Interviewer: The target is a Stage 0 sporulation protein A homolog from Eubacteriales: MLNIAICDDMHLQRELVKILIQEYEIQNCVRFNIYQFESGEKFLEKFLENTNFFDLIFLDNIMKNLTGLQTAINIRSYNKTCHIVFITASEETNFQEVSPLKVIIKPVQIELLDKILDTVLSGEIVKKII

The starting nanobody, numbered sequentially along its chain, is: QVQLVESGGGLVQPGGSLRLSCAASGFTGRRLLDAWFRQAPGKEREGVSWLTVRTGITTYVDSVKDRFTISRHNANNTVYLQMNMLKPEDTAIYYCAAIFVGEEGGSSYVKEYWGQGTQVTVSS

Structure prediction before any mutation:
């Protein structure tokens, strides 16, 4: 079962992303463990307890203290293979340094979110067969 | 054209009750979430309560928990906020919001629509 984190300082935005993931669960008959964090700092507190725990991490870039990019730089100091997806209002930030799976530009395109979940889920299925 | 129209605001004494209504019209798409926000003078707009359309799960911020109730009547496409035990701190402009899946250019997008707001004033 995949462990998914949603990190955004806006409560309603975290709930929206969660709702979209839960719709994918229903449509595809799968279950995910979904965790919400109100800041990069709170996420990193949990992340550092087990740096291999999260399979997929959604990050908003604009947060009060640590940005999403700064949070992802910290993640990559410990885990090079977990999937990072940014959800952002603008493309002007270069996210390539942290090797994200995808950068989603708002407004969220649902087909793109579904493709991201398909990709991560398919990778996990292949790991189990091998 | 999507329109959200709030009503039911007004002046009320502390301990009183009000019921806000949000009537939606003109939408074409799948509704994901209904929400109430408020903005007090000199403060940023904050979420108050929201309802996940698919599951019916309701969520409240701590400051209004057990005093406010969000509900939806599908037959008239209206969302309500029942506000009980009102306090002066609840004084704000209250906005309803609806979040839909809309289609543009063959793709599906999350869209946010907002009402113009209704004033709630709690004072003795």
């Amino acid at each position: 079962m995949l462990n998914i984190a949603i990190c955004d300082d806006m409560h309603l935005q975290r709930e929206l992303v969660k709702i979209l993931i839960q719709e994918y669960e229903i449509q595809n008959c799968v279950r995910f463990n979904i965790y919400q964090f109100e800041s990069g700092e709170k996420f990193l507190e949990k992340f550092l307890e087990n740096t291999n725990f999260f399979d997929l991490i959604f990050l908003d870039n604009i947060m009060k203290n640590l940005t999403g990019l700064q949070t992802a730089i910290n993640i990559r100091s410990y885990n090079k293979t977990c999937h990072i997806v940014f959800i952002t209002a603008s493309e002007e930030t270069n996210f390539q340094e942290v090797s994200p799976l995808k950068v989603i530009i708002k407004p969220v395109q649902i087909e793109l979110l579904d493709k991201i979940l398909d990709t991560v889920l398919s990778g996990e299925i292949v790991k189990k067969i091998i | 054209q999507v329109q959200l129209v709030e009503s039911g605001g007004g002046l009320v004494q502390p301990g009183g009750s009000l019921r806000l209504s949000c009537a939606a019209s003109g939408f074409t798409g799948r509704r994901l979430l209904d929400a109430w926000f408020r903005q007090a003078p000199g403060k940023e707009r904050e979420g108050v309560s929201w309802l996940t359309v698919r599951t019916g799960i309701t969520t409240y911020v701590d400051s209004v928990k057990d005093r406010f109730t969000i509900s939806r009547h599908n037959a008239n496409n209206t969302v309500y906020l029942q506000m009980n035990m009102l306090k002066p701190e609840d004084t704000a402009i209250y906005y309803c919001a609806a979040i839909f899946v809309g289609e543009e250019g063959g793709s599906s997008y999350v869209k946010e629509y907002w009402g113009q707001g209704t004033q709630v004033t709690v004072s003795s």

How does it sit?

Designer: It has no reliably predicted position on the target. Every structure and effect on binding here comes from computation, not experiment.

Interviewer: The first step makes G106D, S108H and V110A in CDR3. Which binds more strongly, variant or start?

Designer: The variant appears far stronger and becomes the parent. Binder H108 and A110 form backbone hydrogen bonds with target I110 and V108, respectively. H108 also rests against target I110 and hydrogen-bonds to E111, which D106 grazes, while A110 meets target L16. Backbone pairing plausibly anchors the loop, though the mutations share the credit.

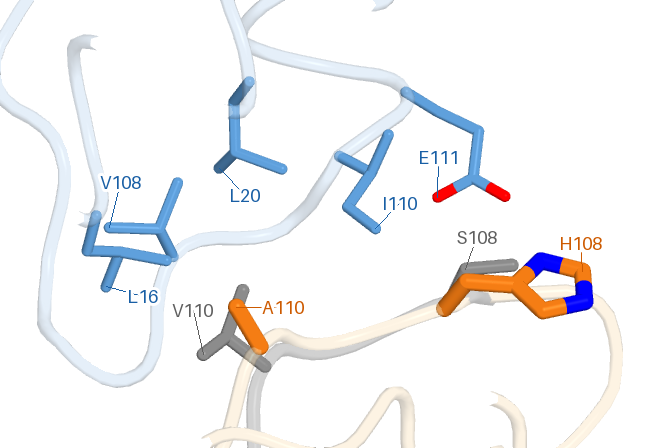
S108H and V110A beside target L16, V108, I110 and E111, with old side chains gray, new ones orange and target residues blue. The close-ups each come from a single predicted structure, whose polar contacts are dashed; the description keeps to bonds found in a majority of the models.

Interviewer: Do L33Q in CDR1 and R54K in CDR2 affect binding at all?

Designer: Yes, predicted binding weakens greatly, and the pose changes. Binder L33 covered target L12 and I19; Q33 instead hydrogen-bonds to Q13. R54 lay against target I26 and salt-bridged E23, whereas K54, though still positive, finds no lasting partner. Either loss could matter.

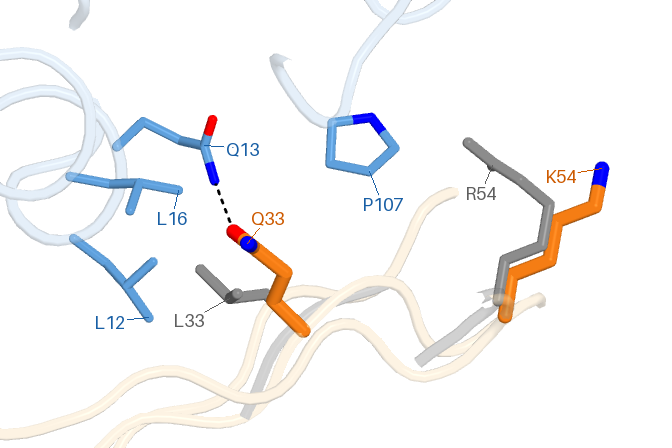
L33Q and R54K with target L12, Q13, L16 and P107.

Interviewer: Rate I99L in CDR3: helps, hurts or neutral?

Designer: It hurts badly in the prediction. Binder I99 sat against target L12 and L16. Leucine reaches M10 and Q13 too, but in a different pose. Perhaps this version of the loop cannot accommodate the altered branching without moving.

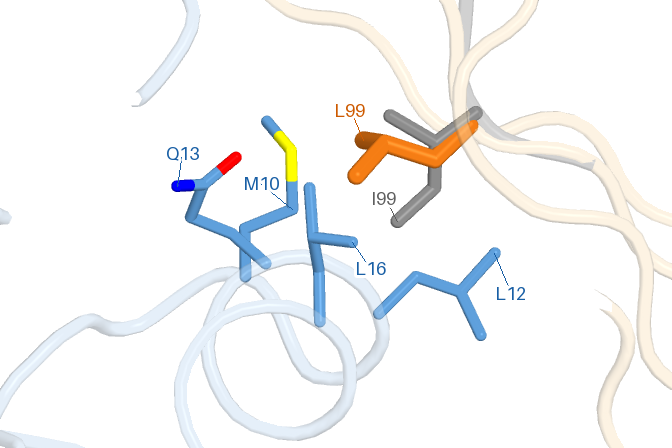
I99L with target M10, L12, Q13 and L16.

Interviewer: Do L32N, R54W and S107Y, one in each CDR, undermine what the parent does well?

Designer: Yes, modelled binding falls sharply and the nanobody sits differently. N32 loses leucine's light touch on target I19, L20 and E23. W54 trades the E23 salt bridge for target P107, and Y107 gives up serine's hydrogen bond to Q109, meeting target A89 and K106. No single mutation can be blamed.

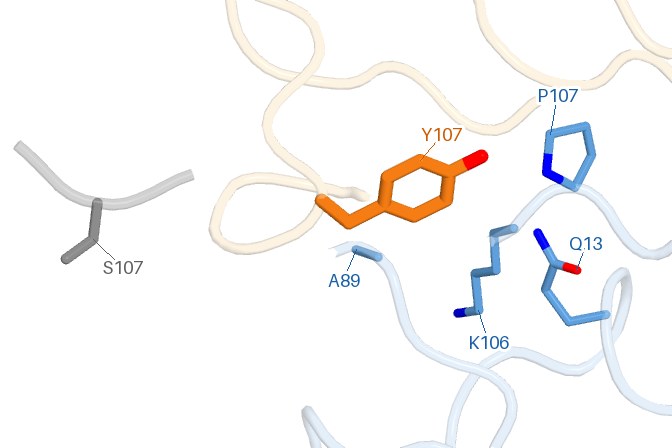
S107Y with target Q13, A89, K106 and P107.

Interviewer: Rank L33A, S107A and Y109W against the parent.

Designer: The parent is predicted to bind far more strongly; the variant cannot be placed reliably. Alanine shortens binder 33's hydrophobic reach and removes the hydroxyl at 107. Tryptophan may also fit poorly where CDR3's Y109 lay against target P107 and Q109.

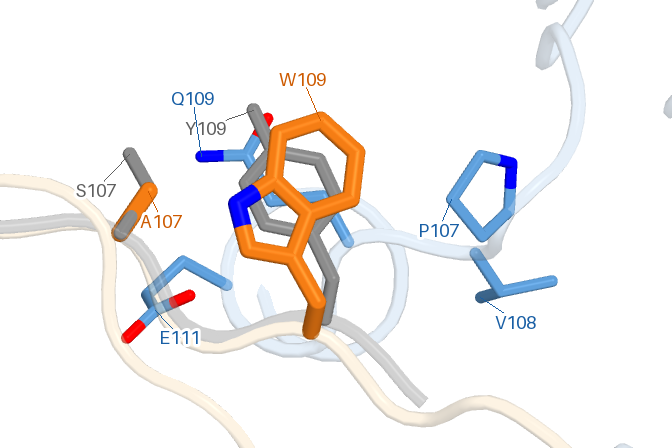
Y109W and S107A with target P107, V108, Q109 and E111.

Interviewer: Do T52L and R54L in CDR2, with E112R in CDR3, change anything?

Designer: Yes, they weaken computed binding. Binder 52 still contacts target I19, but L54 only brushes E23 and I26, without the salt bridge. R112 lies along target M10, L12 and L16, losing glutamate's hydrogen bond to Q13. Although binder A110 gains target L20, the added packing apparently cannot replace those polar links.

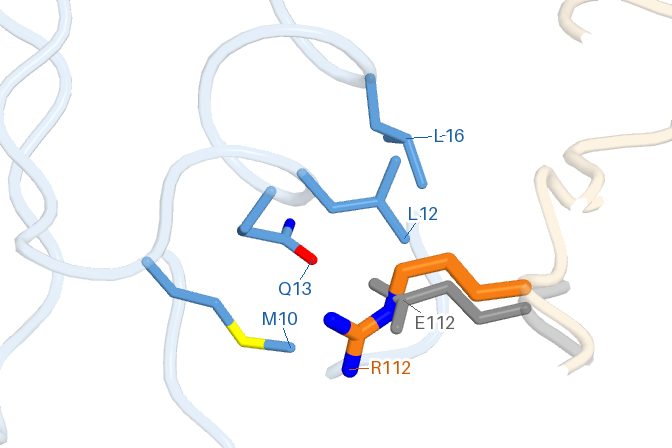
E112R with target M10, L12, Q13 and L16.

Interviewer: How do you rate I99M, Y109R and E112L, all in CDR3?

Designer: They are predicted to hurt greatly, leaving no dependable pose. The parent uses these positions to cover target L12, L16 and P107 and to hydrogen-bond with Q13. Losing an aromatic ring and a hydrogen-bond acceptor together may be too disruptive.

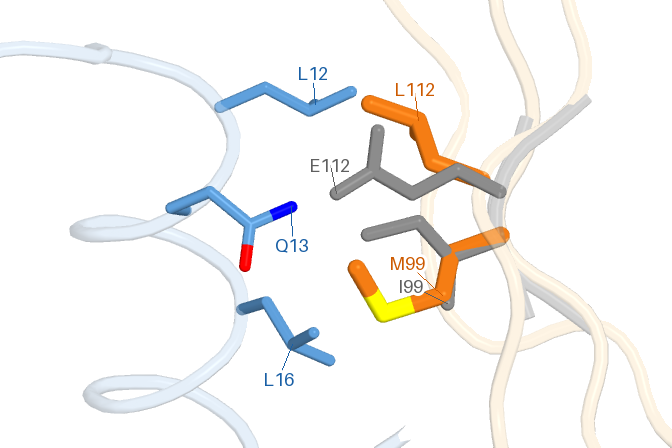
I99M and E112L with target L12, Q13 and L16.

Interviewer: Do L32N and H108R undermine the parent?

Designer: Yes, severely in the prediction, and placement becomes uncertain. Binder L32 made only glancing contacts, while H108 held target I110 and E111. Arginine might seem suited to that glutamate, but histidine's shape could matter more. L32N also appeared in an earlier losing variant, so it remains suspect.

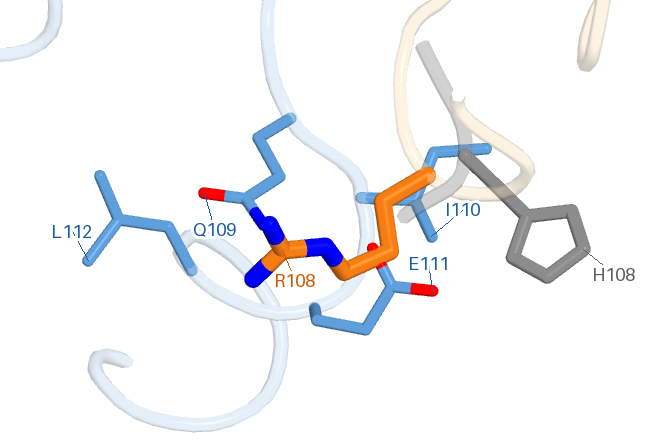
H108R with target Q109, I110 and E111.

Interviewer: With W50M in CDR2 and Y109R, which is stronger, variant or parent?

Designer: The parent, by a wide predicted margin. Binder W50 leaned on target H11 and E15, and Y109 on P107 and Q109. Flexible chains may substitute poorly for flat rings, but there is no trustworthy pose to confirm that.

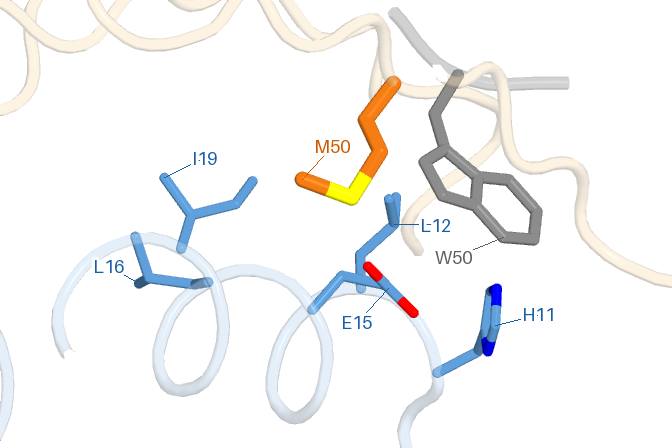
W50M with target H11, L12 and E15.

Interviewer: Does pairing I99L with S107G do anything?

Designer: Yes, it strengthens predicted binding, making a new parent. Binder L99 keeps target L12 and L16, and A110 gains L20. G107 loses serine's hydrogen bond, merely skimming target Q109 and E111. Since I99L alone fared badly, glycine makes the difference here, perhaps by letting the loop relax around leucine. Its effect without leucine is unknown.

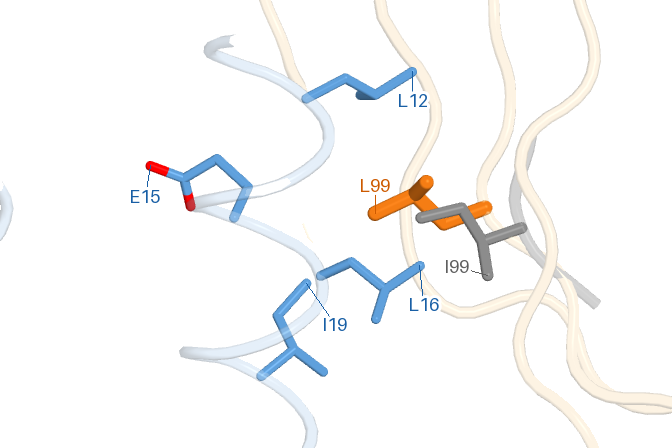
I99L with target L12, E15, L16 and I19.

Interviewer: Does W50R help, hurt or neither?

Designer: It looks neutral in the prediction, so the parent keeps tryptophan. Arginine preserves packing on target H11, hydrogen-bonds to it and salt-bridges E15. Binder L99 and E112 also add packing on target E15 and Q13, respectively. The cost of immobilizing and desolvating arginine may cancel those gains.

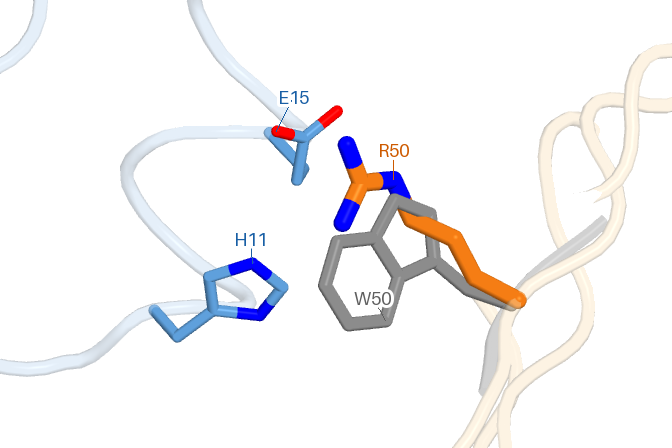
W50R with target H11 and E15.

Interviewer: Do L99R and V101I in CDR3 undercut the parent?

Designer: Yes, expected binding drops steeply, with no convincing pose. Binder L99 lay on target L12 and L16, and V101 on I110. Burying a charge among leucines is a likely problem, although the larger isoleucine could contribute.

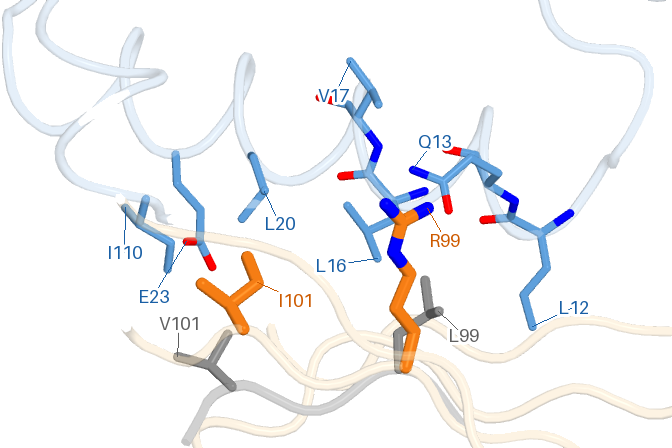
L99R and V101I with target L12, L16, L20 and I110.

Interviewer: How does I57E in CDR2 rank against the parent?

Designer: The variant is predicted to be stronger and becomes the parent. Neither side chain touches the target consistently, so the contacts don't explain the gain.

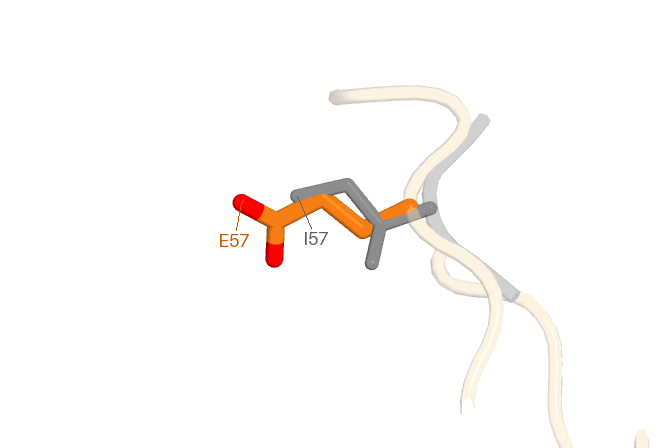
I57E, with no target residue near enough to draw.

Interviewer: Do D106R, G107S and E112W alter binding?

Designer: Yes, modelled binding is much weaker. Binder 106 shifts its faint contact from target Q109 to E111, and S107 regains its hydrogen bond to Q109. W112 keeps target L12 but loses the Q13 hydrogen bond, and a salt bridge between binder E44 and target K64 disappears. Those losses, or removing the glycine that seems to accommodate L99, could be responsible.

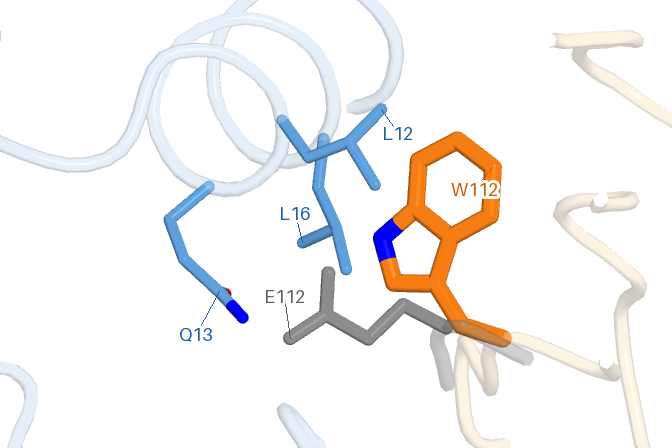
E112W with target L12, Q13 and L16.

Interviewer: Rate F100I, G102V and K111G in CDR3.

Designer: They help predicted binding and are kept. Binder 100 and 102 have no persistent target contact before or after. K111 rested on target P107, whereas G111 just grazes L16. These contacts explain little; the loop's preferred shape may change.

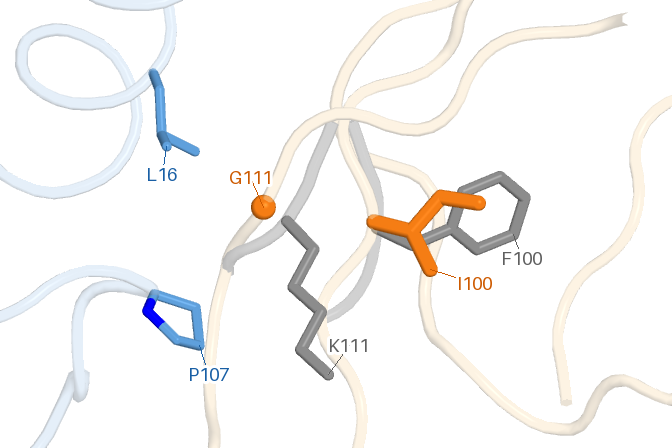
K111G and F100I with target L16 and P107.

Interviewer: Which design is best overall?

Designer: That one, carrying I57E, I99L, F100I, G102V, G106D, S107G, S108H, V110A and K111G. It has a confidently modelled interface and is predicted to bind far better than the start: QVQLVESGGGLVQPGGSLRLSCAASGFTGRRLLDAWFRQAPGKEREGVSWLTVRTGETTYVDSVKDRFTISRHNANNTVYLQMNMLKPEDTAIYYCAALIVVEEGDGHYAGEYWGQGTQVTVSS

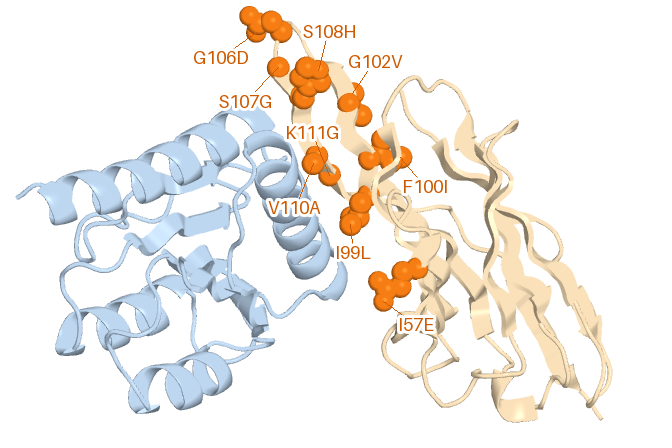
The whole final complex, with the target pale blue, the binder pale orange and side chains differing from the start as orange spheres.

Interviewer: What does this target want from a binder?

Designer: The predictions favor CDR3 backbone pairing with target V108 and I110, through a small alanine at binder 110 and a histidine at 108 that also bonds to target E111. Between them, aromatic Y109 covers target P107 and Q109, while V101 adds packing on target I110.

They also favor hydrophobic cover for the target's helical L12, L16 and I19, supplied by binder L32, L33 and L99 and framework F37 and W114. Leucine at 99 is favored in company with glycine at 107. Polar partners border that patch: binder E112 hydrogen-bonds to target Q13, and binder R30 now salt-bridges E23, with R54 against I26. Binder 50 accepts tryptophan or arginine beside target H11.

The predictions discourage charge at binder 99, smaller or polar residues at 32 and 33, and replacing R54, H108, Y109 or E112, though each of those warnings comes from combined mutations.